Designing a minibinder for RNA polymerase sigma-70 factor

The site on this RNA polymerase sigma-70 factor from Reichenbachiella sp. poses a mixed chemical problem. Its helices present nonpolar side chains alongside acidic and basic ones, and a 67-residue minibinder, built mainly from two helices, has to accommodate them all. The structures here are computer models, so every effect on binding is a prediction, not a measurement.

Target sequence: MKPEERIIIQELKKGNQVVFEHLFKTYYSGLVRFSEGILFDPFMAEDEVQQLFIYVWENVRKLEINTSLKAYLYQATRNRCLNRLKSIHVYDKNKILYREGILNSGELEYVEDEKTHQAIQAALKQLPDQQQQIARLKYLEGKKYAEVADVLNISVNTVKTQLSRAKAGLRKIMGRTLTCLLLILGL

Starting binder: DEERERLFDFLFEVAWEAARPIVRRRVEEFRESGGSEEEAEEFREAIRRYMRIALRQLLSRGRGLFS

Predicted starting complex, target first:
């Protein structure tokens, strides 16, 4: 632990509001961005980080900060975010603008698996025939590049080139899906 | 069932590769804010895990999935 961090912690234990405000300003933005990566909701991310700083202010005398103040703040934020996701999963099933992508249970995944498979098949069908064949042999059947080349009687270089083109085509086909993912992820 | 999972993984990797520059920037910002290498890797894995969950939900709902 840096000597400056020891001093910061001791001043927080004394109730030094100026030191607390400096701590908040130093870490707030980084913690919020970190939380957005977990919660996929900018307002929830800010709420969890604000609640963490309130908790630190009220409980600093009880806190065990053994490695670094920064490491503690990020780990505590991660734990709060994960607990928040568990709460959302349990209580917020009726209406979800962002949460359609976050709700995840073994039963829900199993029930919707056929629709997922059909959507992926529909995307593959938009590719040129050779690209479809290569993608199916490689990823559905698990064949190595050389095995795909032998099956289709083409060079390994052609397999690699056509697979790269297949991925590029799928990226275009998924344009709206990717946009939705980035919005859900807060990216 | 295992074939379906492999096909999903392929589509997910396409989406992940497309998002990689943005994810890299966010992870780098985390490190610059003082995150350790281990914490940065945990952050990256959290993004990847939640992106996988989000993709499954979007595909199962069929909402404007393909342009």
């Amino acid at each position: 632990m840096k000597p400056e961090e020891r001093i910061i912690i001791q001043e927080l234990k004394k109730g030094n509001q100026v030191v607390f405000e400096h701590l908040f300003k130093t870490y707030y933005s980084g913690l919020v961005r970190f939380s957005e990566g977990i919660l996929f909701d900018p307002f929830m991310a800010e709420d969890e980080v604000q609640q963490l700083f309130i908790y630190v202010w009220e409980n600093v005398r009880k806190l065990e900060i053994n490695t670094s103040l920064k490491a503690y703040l990020y780990q505590a934020t991660r734990n709060r975010c994960l607990n928040r996701l568990k709460s959302i999963h349990v209580y917020d099933k009726n209406k979800i603008l962002y949460r359609e992508g976050i709700l995840n249970s073994g039963e829900l995944e199993y029930v919707e698996d056929e629709k997922t498979h059909q959507a992926i098949q529909a995307a593959l069908k938009q590719l040129p025939d050779q690209q479809q064949q290569i993608a199916r042999l490689k990823y559905l059947e698990g064949k190595k590049y050389a095995e795909v080349a032998d099956v289709l009687n083409i060079s390994v270089n052609t397999v690699k080139t056509q697979l790269s083109r297949a991925k590029a085509g799928l990226r275009k086909i998924m344009g709206r899906t990717l946009t939705c993912l980035l919005l859900i992820l807060g990216l | 069932d295992e074939e379906r999972e492999r096909l999903f993984d392929f589509l997910f990797e396409v989406a992940w590769e497309a998002a990689r520059p943005i994810v890299r920037r966010r992870v780098e910002e985390f490190r610059e804010s003082g995150g350790s290498e281990e914490e940065a890797e945990e952050f990256r894995e959290a993004i990847r895990r939640y992106m996988r969950i989000a993709l499954r939900q979007l595909l199962s709902r069929g909402r404007g999935l393909f342009s």

Each candidate is made from, and compared with, the best design so far, called the template.

Binder F10, in helix 1, rests against target A135, Y139, K167 and L170. Is the interaction likely to be reinforced by F10Q?

Result: No, it is likely undermined, and severely. The candidate has no reliable modeled pose, so its contacts cannot be read. A polar amide is presumably a poor replacement for the ring on this largely nonpolar patch.

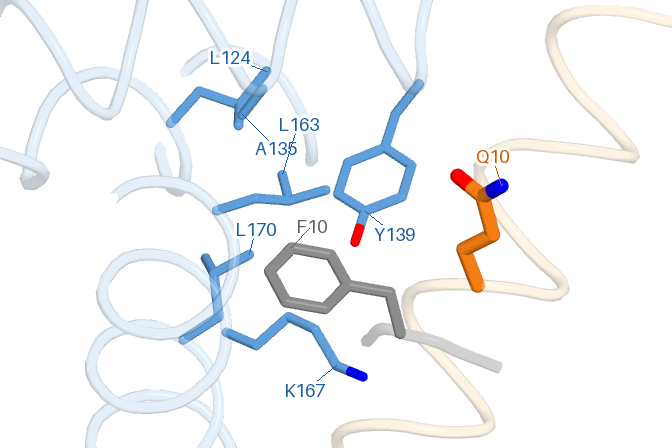
F10Q near target A135, Y139, K167 and L170, with the old side chain gray, the new one orange and target residues blue. Here and below, any dashes link polar atoms that lie close in one sampled model; some don't hold up in repeat predictions, and the text doesn't count them.

Binder L7, in helix 1, lies against target I120 and L124. Would L7F hurt the binder's grip?

Result: Yes, it is predicted to weaken binding. The ring keeps those partners and adds target Y139 and L140, but binder F8 and L59 both lose target I120. The extra bulk may hold its neighbors off the surface.

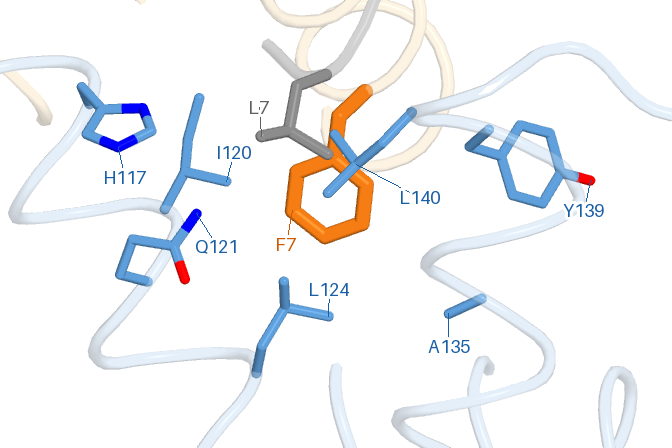
L7F beside target I120, L124, Y139 and L140.

Binder A19 in helix 1 only grazes target L182, while binder L59 in helix 2 contacts target T116, A119 and I120. Do A19L and L59I together undermine what the template does well?

Result: No, they build on it in the prediction, and this candidate becomes the template. Binder L19 reaches target L178, L181 and L182, while binder I59 keeps only target T116. Filling space among the target's leucines is a plausible source of the gain, though neither substitution is tested alone.

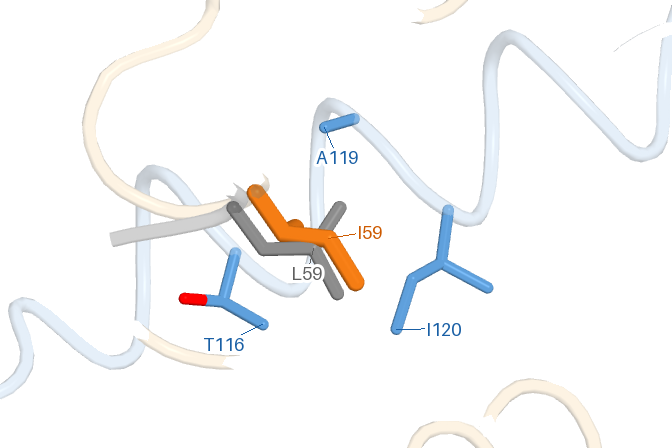
L59I beside target T116, A119 and I120.

Binder E3 contacts target L140 and binder Q57 contacts target F40, while binder E29 and S67 skim target Y91 and R176, respectively. What is the net effect of E3W, E29T, Q57I and S67T?

Result: No net effect is predicted, so the template stands. In a shifted pose, binder W3 meets target H117 and binder T67 hydrogen-bonds to target R176. Binder I57 only brushes target G101 and I102, and binder T29 has no lasting partner. Gains and losses may cancel.

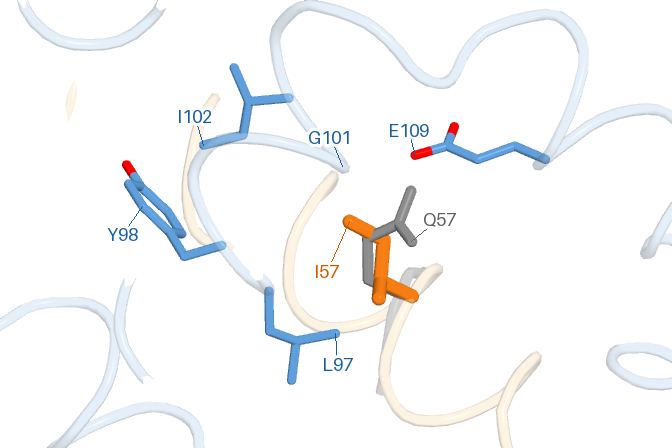
Q57I near target G101 and I102, with the old binder laid onto the new pose.

Binder Y50, in helix 2, contacts target I96, R99, L103, I184 and L185, and hydrogen-bonds to that arginine. Is Y50D likely to reinforce the interaction?

Result: Yes, it is likely reinforced, and Y50D enters the template. The pose moves, leaving binder D50 in only faint contact with target R99 and L185. The contacts do not explain the gain, though an acid may suit the nearby arginine, or removing the ring may allow better seating.

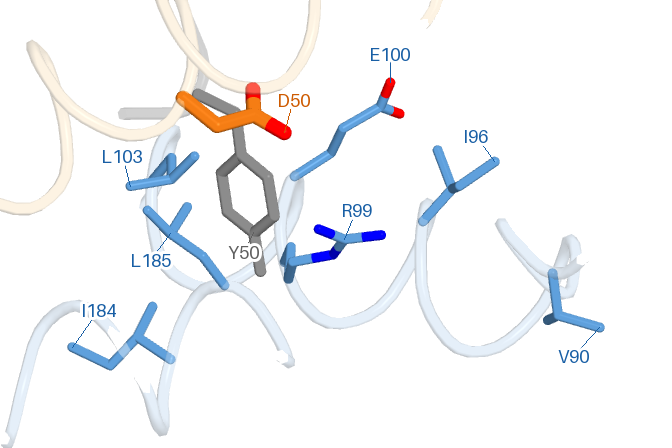
Y50D near target I96, R99, L103, I184 and L185.

Binder E17, in helix 1, forms a salt bridge with target K167. Would E17R hurt the binder's grip?

Result: Yes, weaker binding is expected. The pose shifts, and the arginine finds no stable partner. Reversing the charge probably turns attraction to the target lysine into repulsion.

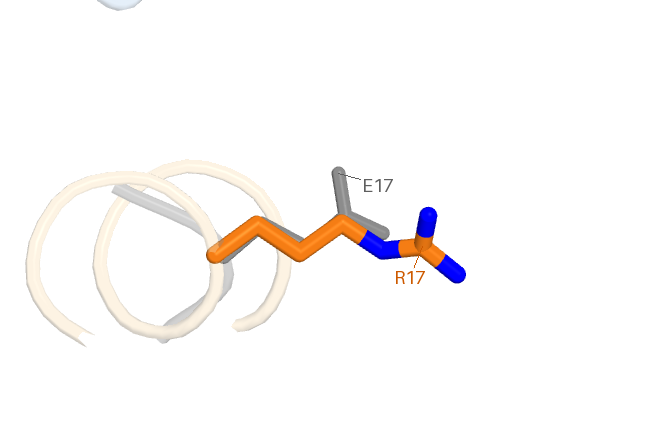
E17R with the old binder laid onto the new pose and no target residue near enough to draw.

Binder R4 pairs with target E114 and leans on target H117, and binder F10 covers the patch around target Y139. In helix 2, binder F43 contacts target Y91, and binder Q57 now contacts target L103 and L108. Do R4E, F10L, F43Y and Q57R undermine the template?

Result: No, the candidate keeps pace in the prediction and is not adopted. In a shifted pose, binder E4 sits near the like-charged target D113, and binder L10 retains target Y139, K167 and L170. Binder Y43 stays on target Y91, and binder R57 meets target F40 and L108. Leucine seems tolerable at position 10, presumably because it is still nonpolar.

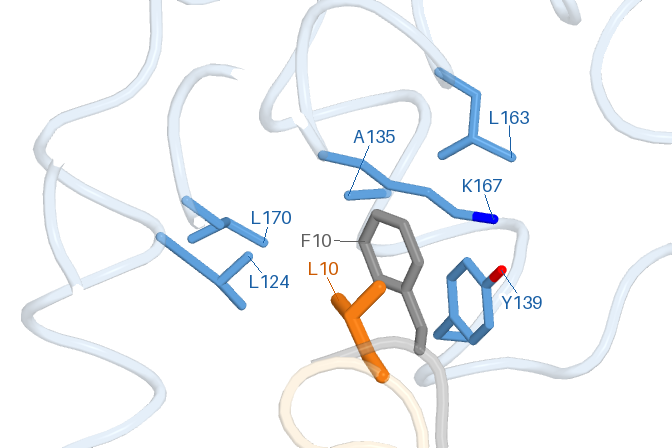
F10L beside target A135, Y139, K167 and L170.

Binder R4, near the start of helix 1, still has its salt bridge to target E114 and its contact with target H117. What is the net effect of R4T alone?

Result: A net gain in binding is predicted, and R4T is carried forward. Threonine nestles against target T116 and H117, hydrogen-bonding to the histidine, and binder E3 also reaches target H117 as the pose adjusts. A short polar side chain may let the helix sit closer. The gain comes despite losing both this salt bridge and the one from binder E17 to target K167.

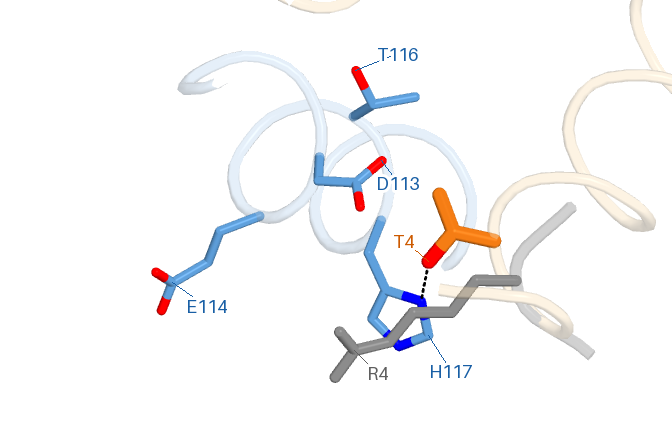
R4T beside target D113, E114, T116 and H117.

Binder M51, in helix 2, lies against target L181 and L185. Is M51Q likely to reinforce the interaction?

Result: No, it is likely undermined by a wide margin. Glutamine touches the same leucines, but binder L19, R26 and L58 lose target L178, L187 and I184, respectively. New contacts elsewhere, including the restored salt bridge from binder E17, do not compensate. Burying an amide against leucines probably costs hydrogen bonds to water that nothing replaces.

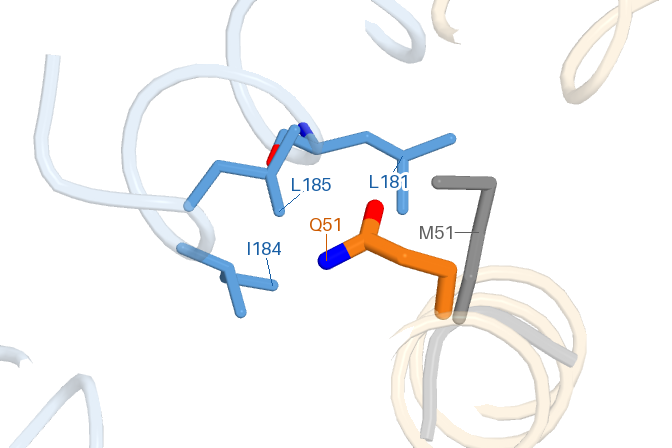
M51Q near target L181, I184 and L185, with the old binder laid onto the new pose.

Binder L11, in helix 1, contacts target I120 and L170. Would L11Y hurt the binder's grip?

Result: No, predicted binding holds steady, and the template keeps leucine. Tyrosine retains both partners, adds target A123, and hydrogen-bonds to the backbone of target I120 and L124. There seems to be room for a ring whose hydroxyl finds partners, but no advantage in it.

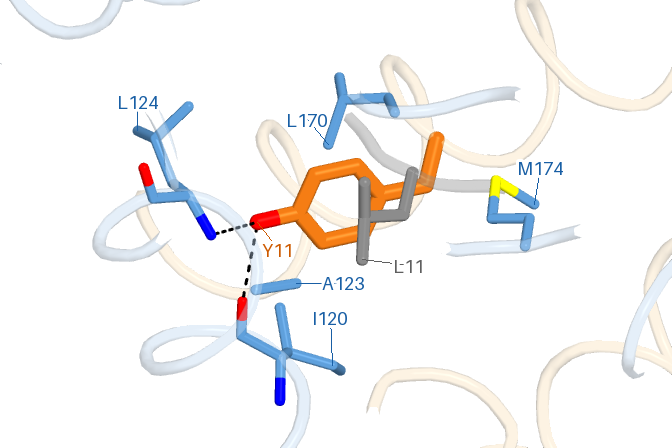
L11Y among target I120, A123, L124 and L170.

Binder A46 and Q57, both in helix 2, have no persistent target contact in this template. Do A46Q and Q57E undermine it?

Result: No, the candidate is predicted to keep pace, and the template is unchanged. Neither new side chain engages the target, which probably explains the lack of effect.

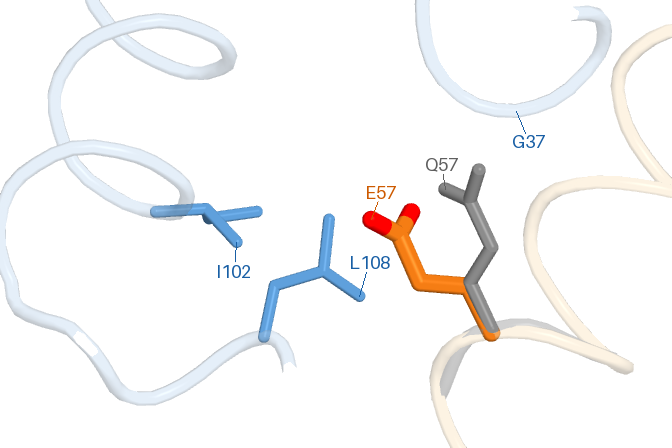
Q57E near target G37, I102 and L108, with the old binder laid onto the new pose.

Binder L19 sits among target L178, L181 and L182. What is the net effect of L19W?

Result: A large net loss in binding is predicted. Tryptophan touches the same leucines, but binder L58 loses target C180 and I184. The bulky indole may wedge helix 2 away from a space that leucine already fills.

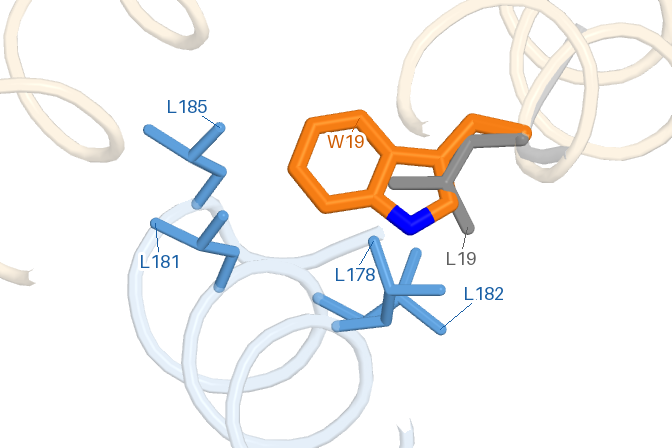
L19W among target L178, L181, L182 and L185, with the old binder laid onto the new pose.

Binder F43, in helix 2, now has no consistent target partner. Is F43Y likely to reinforce the interaction?

Result: No, binding is likely left as is, and the template stays. Tyrosine also makes no lasting contact, so its hydroxyl apparently has nothing to bond with on the target.

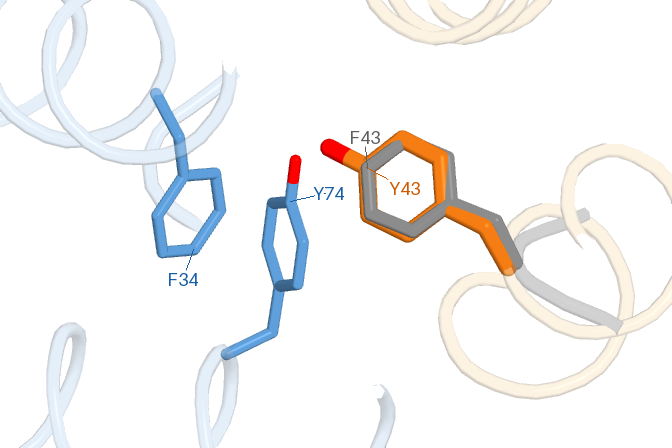
F43Y near target F34 and Y74, with the old binder laid onto the new pose.

Binder D1 grazes target D113, binder F10 contacts target A135, Y139, K167 and L170, binder I22 contacts target L182, and binder A46 has no steady partner. Would D1S, F10L, I22A and A46Q together hurt the binder's grip?

Result: No, they are predicted to improve it, and all four join the template. In the shifted pose, binder S1 makes a backbone hydrogen bond to target D113, which also bonds to binder T4. Binder L10 keeps the ring's partners except target A135, while binder E13 gains a hydrogen bond to target Y139 and binder L11 reaches target M174. Binder A22 only skims target L182 and L187, and binder Q46 stays free. Removing an acid near target D113 may help, but no single substitution can be credited.

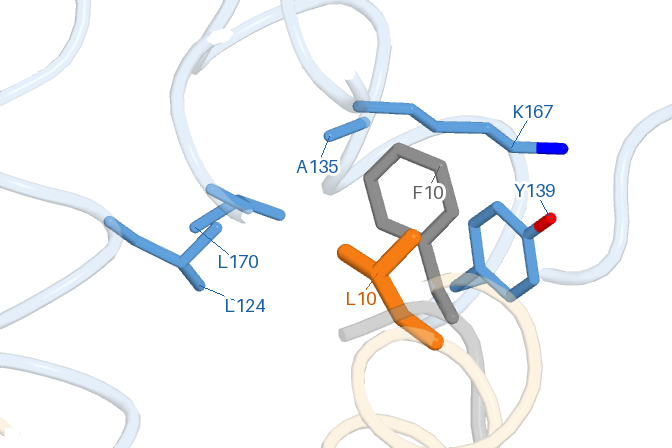
F10L beside target A135, Y139, K167 and L170.

Binder T4 hydrogen-bonds to target D113 and H117 and touches target T116, while binder E29, later in helix 1, has no steady contact. Do T4E and E29R undermine the template?

Result: Yes, they undermine it in the prediction. The pose shifts, binder E4 lies close to target D113, and binder S1 loses its bond to that aspartate. Binder R29 merely brushes target G186. Replacing threonine's bond to the aspartate with a like charge is a plausible cause, although the substitutions are not separated.

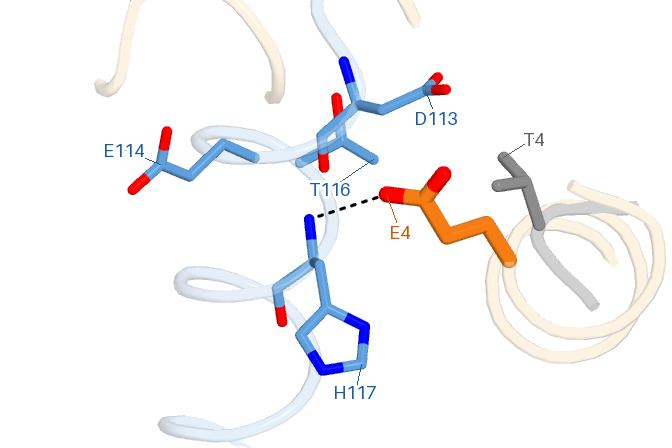
T4E beside target D113, E114, T116 and H117.

Binder L55, in helix 2, rests on target L181. What is the net effect of L55Q?

Result: A net loss in binding is predicted. Glutamine keeps that contact, but backbone hydrogen bonds vanish between binder R25 and target L187 and between binder G64 and target R176. As at position 51, an amide probably makes a poor partner for leucine.

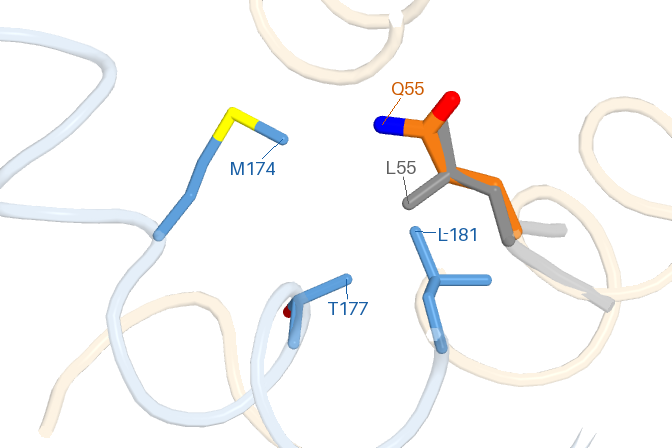
L55Q near target M174, T177 and L181.

Binder E3 contacts target H117 and L140 and hydrogen-bonds to target Q121. Binder E17 and D50 graze target K167 and L185, respectively, and binder M51 lies on target L181 and L185. Are E3K, E17D, D50E and M51N likely to reinforce the interaction?

Result: No, it is likely undermined. The pose shifts, binder K3 keeps only target L140, and binder N51 keeps only target L185. Binder D17 loses touch, and binder E50 remains marginal. A polar position 51 is a reasonable suspect given M51Q, but the others may contribute.

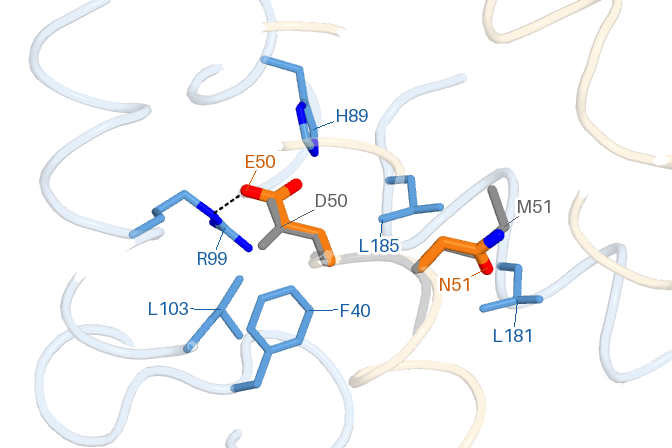
D50E and M51N near target R99, L181 and L185, with the old binder laid onto the new pose.

The best design overall carries D1S, R4T, F10L, A19L, I22A, A46Q, Y50D and L59I. It is predicted to bind far better than the starting binder, and its interface is modeled with confidence.

Final binder: SEETERLFDLLFEVAWEALRPAVRRRVEEFRESGGSEEEAEEFREQIRRDMRIALRQLISRGRGLFS

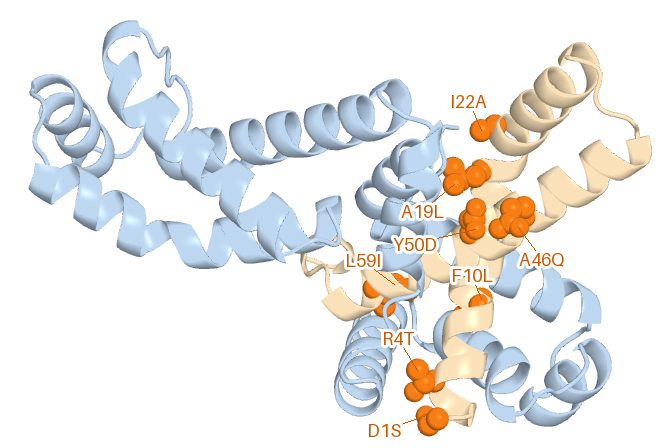
The final complex, with the target pale blue, the binder pale orange and side chains that differ from the start shown as orange spheres.

The predictions favor a nonpolar core of moderate-sized side chains. Binder L7, L10, L11 and V14 cover the target surface around I120, L124, Y139, L170 and M174. Binder L19, M51, L55 and L58 surround target L181, and binder F66 rests on target A119, A123, I173 and M174. At the edges, the favored design has small, uncharged polar residues at binder positions 1 and 4 beside target D113, glutamates at 13 and 17 near target K167, and aspartate in place of tyrosine at 50. Binder positions 43, 46 and 57 appear tolerant of the substitutions tried.

The predictions disfavor glutamine at binder positions 10, 51 and 55, phenylalanine at 7, tryptophan at 19, arginine at 17 and, less certainly, an acid in place of threonine at 4. They favor side chains that match this target in polarity and size, even over those that touch more of it.